Engineer: The target is a bacterial periplasmic heavy metal sensor.

Target sequence: MQQQRTIGLKPEQRTTITRAIQEFQTKVLDLQWQMQDETQRLTELLDKPAVDQTAALAQIDKLLAVERDVKRAHIGLLIQIKNNLTADQQARLRQVSSP

Starting nanobody: QVQLVESGGGPVEAGGSLRLSCAASGRTLSILGMAWFRQAPGKEREFLSVLERYLGSTSIADSVKGRFTMSRDPAKITVYLQMNGLKPEDTAVYYCAALGPQNIFLIGDPAGYDDWGQGTQVTVSS

Analyst: Everything said here about binding comes from computed structures and outcomes, not from measurements.

Engineer: Numbering each chain sequentially, what do I104N and F105L do in the binder's CDR3?

Analyst: They are predicted to impair binding. Polar N104 only grazes target I81, where isoleucine packed. L105 keeps target Q3 and L93 but loses I7, L9, I17 and I81. Reduced hydrophobic contact may be the cost, so the starting design stays the baseline.

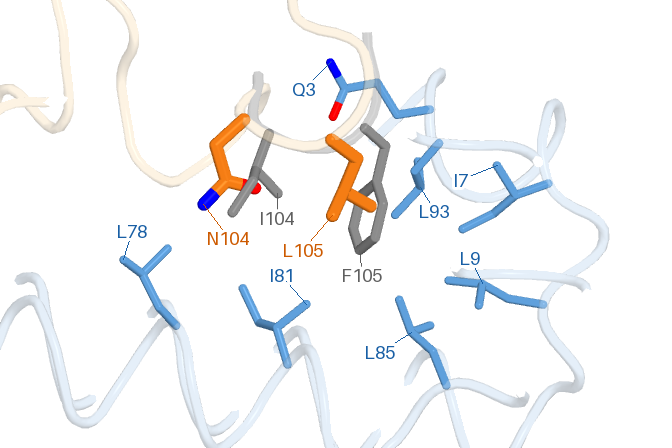
I104N and F105L near target I7, I81 and L93, with old side chains gray, new ones orange and target residues blue. Only one of the repeated predictions is pictured each time, with dashes for its possible hydrogen bonds; a bond that most other predictions lack is treated as absent in the text.

Engineer: What about L29Y in CDR1 with P101F in CDR3?

Analyst: Predicted affinity is far lower, and no reliable pose emerges. Binder L29 lay against target L31, Q32 and V70, and P101 against I21, F24 and Q25. The aromatic rings may crowd these sites, or the loop may need proline's rigidity.

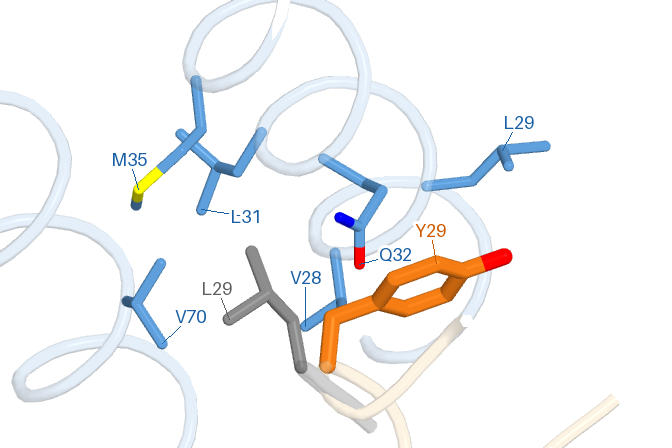
L29Y laid onto the earlier pose, near target L31, Q32 and V70.

Engineer: Next come L32F in CDR1 and R53W in CDR2.

Analyst: The pair is predicted to improve binding and becomes the baseline. F32 keeps leucine's contacts with target F24 and H74 and adds L77 and L78, suggesting that a broad ring fills this hydrophobic patch better. R53 only brushed target H74, and W53 finds no lasting partner, so its contribution is unclear.

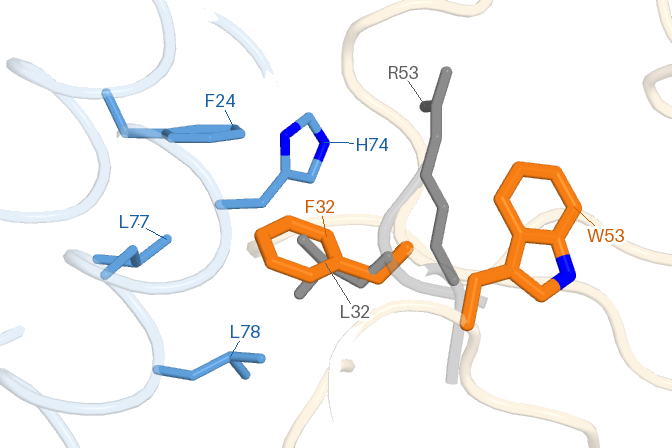
L32F and R53W with target F24, H74, L77 and L78.

Engineer: How do Y54H in CDR2 and P101W fare?

Analyst: Predicted affinity drops. H54 hydrogen-bonds to target K71 and H74 but gives up tyrosine's packing on K71 and I75. W101 leaves target I21 and Q25 for the patch binder F32 occupies, perhaps competing with it. F32 loses target F24, and binder I31 loses its backbone hydrogen bond to H74.

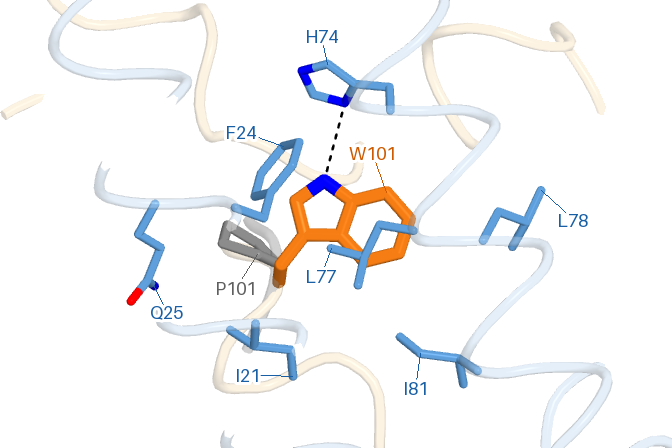
P101W with target F24, H74, L77, L78 and I81.

Engineer: And F32I with F105G?

Analyst: They are predicted to impair binding severely. I32 merely skims target H74, while G105, lacking a side chain, abandons the hydrophobic cluster around target I17, I81 and L93. The pose shifts, plausibly because both sites lose packing at once.

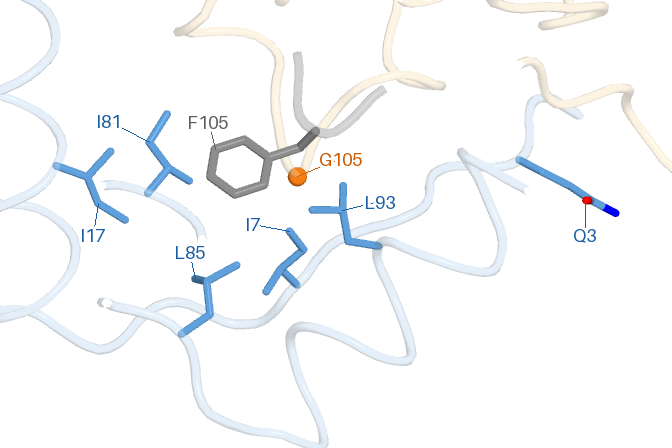
F105G near target I7, I17, I81 and L93.

Engineer: What happens with binder L29S and, in CDR3, Q102N?

Analyst: Predicted affinity is lower. Serine retains the backbone hydrogen bond to target H74 but loses the one to Q32, along with packing on M35 and V70. N102 trades faint contacts for packing on target Q2, apparently too little to compensate.

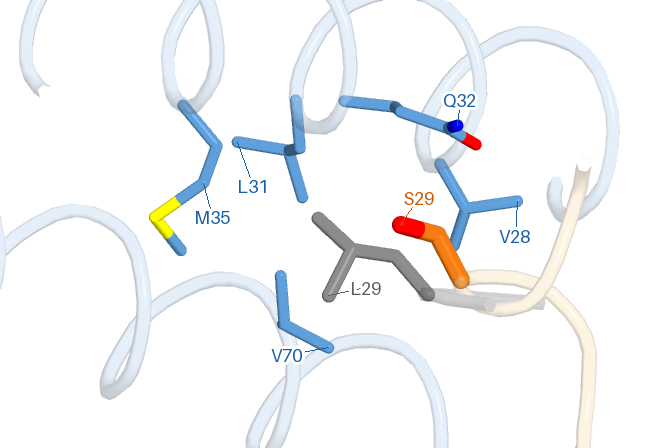
L29S near target Q32, M35 and V70.

Engineer: Suppose the binder takes I31T, F32L and Y54F together.

Analyst: Predicted affinity falls sharply. T31 loses the backbone hydrogen bond to target H74, and L32 retains only H74 of the ring's partners. F54 packs on target K71, H74 and I75 as tyrosine did, so the CDR1 substitutions look the likelier cause.

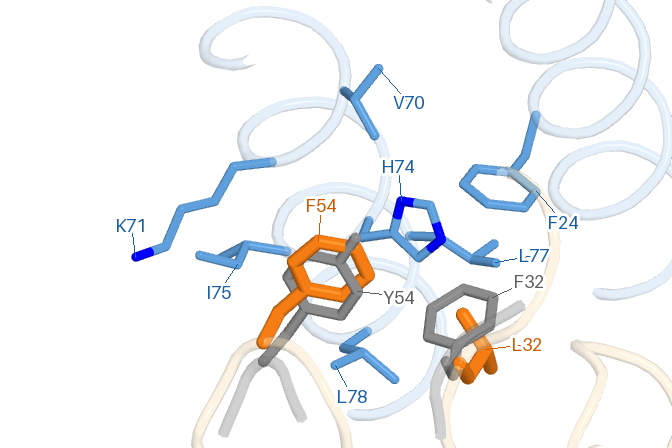
Y54F and F32L with target F24, K71, H74, I75 and L78.

Engineer: How about S30F in CDR1 with F105V?

Analyst: This trial is predicted to improve binding, and both substitutions enter the baseline. Serine hardly touched the target, whereas F30 lies across target Q25, V28 and L29. V105 keeps only target I7 from phenylalanine's cluster. The new CDR1 packing may outweigh that loss, which would mean a large residue at 105 is dispensable here.

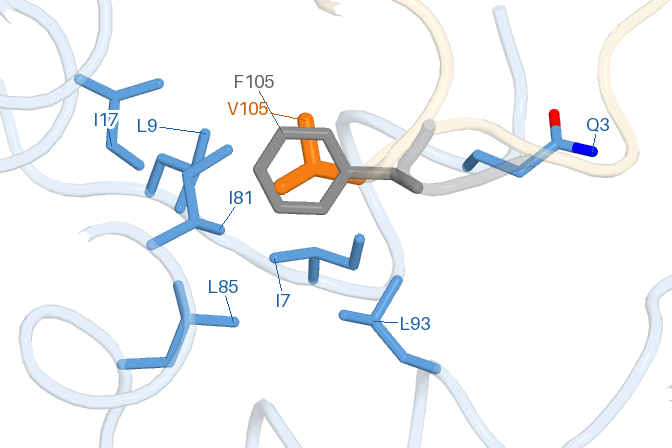
F105V near target I7, I17, I81 and L93.

Engineer: What does F32L do alongside Y54R?

Analyst: The pair is predicted to impair binding greatly. R54 keeps tyrosine's contacts with target K71 and H74, adding I75 and a hydrogen bond to H74, though its positive charge beside a lysine may be unfavorable. L32 loses target L77 and L78, and binder L55 also lets go of L78.

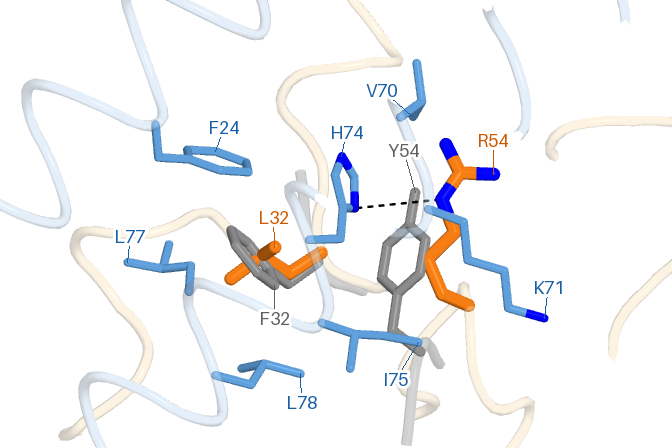
Y54R and F32L with target K71, H74, I75, L77 and L78.

Engineer: And E52M with S59E, both in CDR2?

Analyst: Predicted affinity declines. M52 rests on target L78 just as glutamate did, and E59 loses serine's slight touch on target R94 and V96. These small contact changes do not explain the outcome.

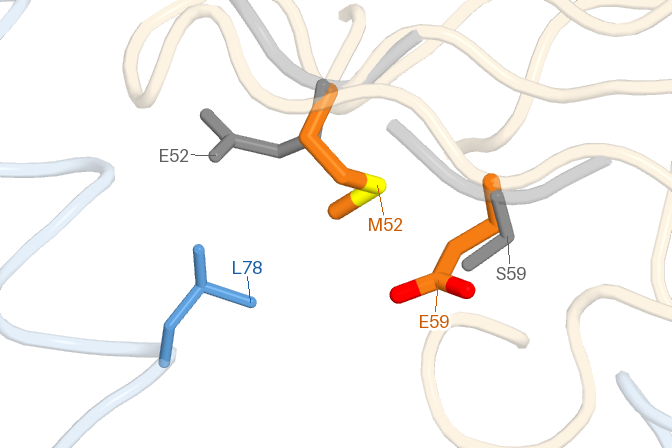
S59E and E52M with target L78, the old binder laid onto the new pose.

Engineer: What comes of I31N in CDR1 and L106V in CDR3?

Analyst: Predicted affinity is much lower, with no dependable placement of the binder. L106 had packed on target Q3. I31 bonded to target H74 through its backbone, so any role for its side chain may lie in shaping the loop.

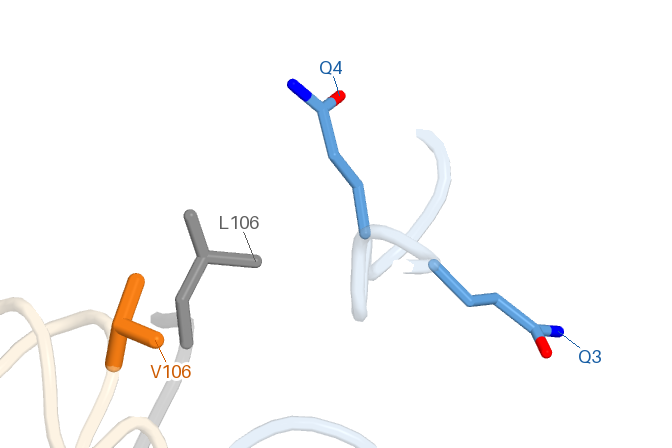
L106V near target Q3 and Q4.

Engineer: Take F30L with Y54L.

Analyst: They are predicted to impair binding substantially. L30 still meets target Q25, V28 and L29, though with a smaller surface. L54 moves from target K71 and H74 to I75 and L78, which binder L55 loses. It may be displacing its neighbor while leaving tyrosine's site uncovered.

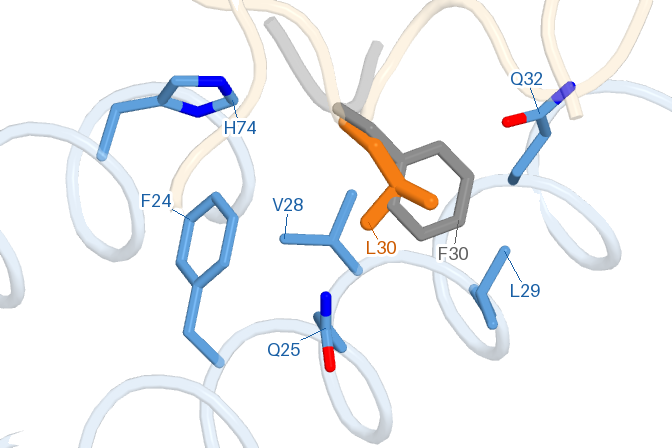
F30L with target Q25, V28 and L29.

Engineer: What about F32N with G108S in CDR3?

Analyst: Predicted affinity plunges, and the binding pose is uncertain. Small, polar asparagine seems ill suited to replace a ring against target F24, L77 and L78. G108 had no steady contact, though replacing glycine could restrict the loop.

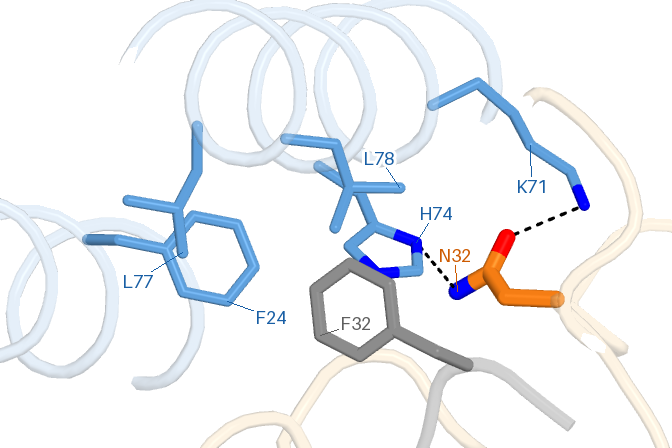
F32N near target F24, H74, L77 and L78.

Engineer: And the binder substitutions I31Y, F32V and P101F?

Analyst: Predicted affinity is again far lower, without a trustworthy pose. The trio alters the residue bonded to target H74, shrinks the ring beside L77 and L78, and removes the proline against I21 and F24. Their effects cannot be separated.

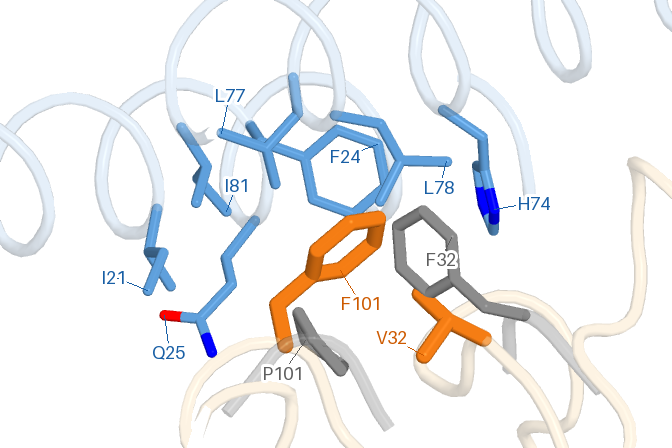
P101F and F32V near target I21, F24, H74 and L78.

Engineer: How do R27E in CDR1 and I104L and L106Y in CDR3 fare?

Analyst: Predicted affinity is higher, and all three join the baseline. Like arginine, E27 only brushes target Q32. L104 keeps isoleucine's packing on target L78 and I81, while Y106 swaps packing on Q3 for a light touch on L9. The contacts offer no clear reason for the gain.

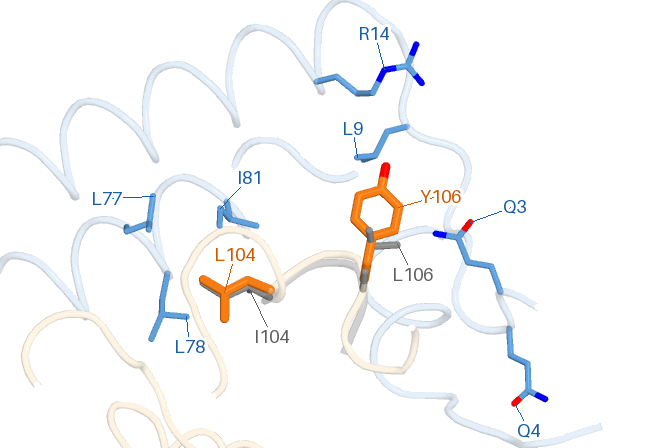
I104L and L106Y with target Q3, L9, L78 and I81.

Engineer: And E27D with D109I in CDR3?

Analyst: They are predicted to impair binding, so the baseline stands. D27 gains a hydrogen bond to target Q32, and I109 grazes Q3, where aspartate had no steady contact. Binder L55 loses target I75, but that need not be the cause.

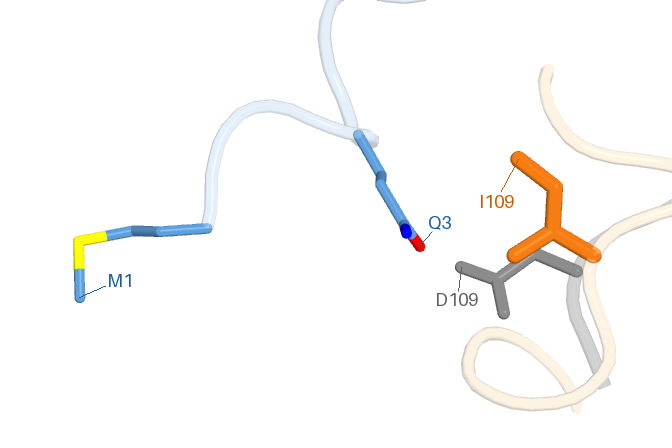
D109I near target M1 and Q3.

Engineer: Which design is best overall?

Analyst: The one carrying R27E, S30F, L32F, R53W, I104L, F105V and L106Y. Its predicted affinity is far higher than the start's, and its interface is modelled with confidence.

Final sequence: QVQLVESGGGPVEAGGSLRLSCAASGETLFIFGMAWFRQAPGKEREFLSVLEWYLGSTSIADSVKGRFTMSRDPAKITVYLQMNGLKPEDTAVYYCAALGPQNLVYIGDPAGYDDWGQGTQVTVSS

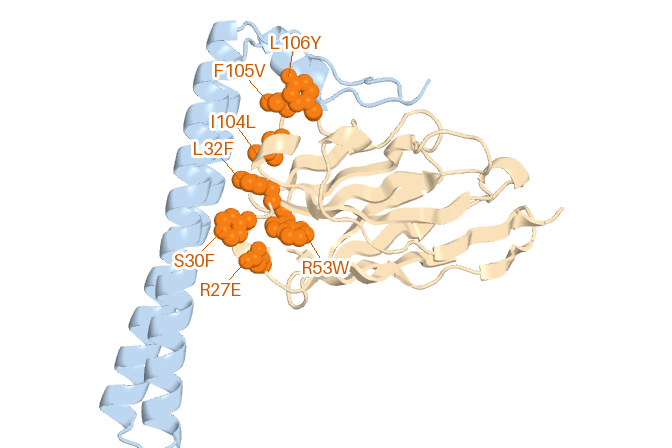
The final complex, target pale blue and binder pale orange, with side chains that differ from the start as orange spheres.

Engineer: What does this target want from a binder?

Analyst: The predictions favor hydrophobic coverage of its helices. That means phenylalanine at binder 32 against target F24, H74, L77 and L78, another at 30 against Q25, V28 and L29, and tyrosine at 54 against K71 and H74. Binder L29 and I31 supply backbone hydrogen bonds to target H74. Compact P101 suits target I21 and F24, while aliphatic side chains at binder 55, 104 and 105 cover target I75, L78, I81 and I7. Framework F47 rests on target V96.

The predictions argue against shrinking position 32, putting aromatics at 101, replacing L29, I31 or Y54, or trading packing for hydrogen bonds. Because every trial combines substitutions, these preferences for individual positions remain inferences.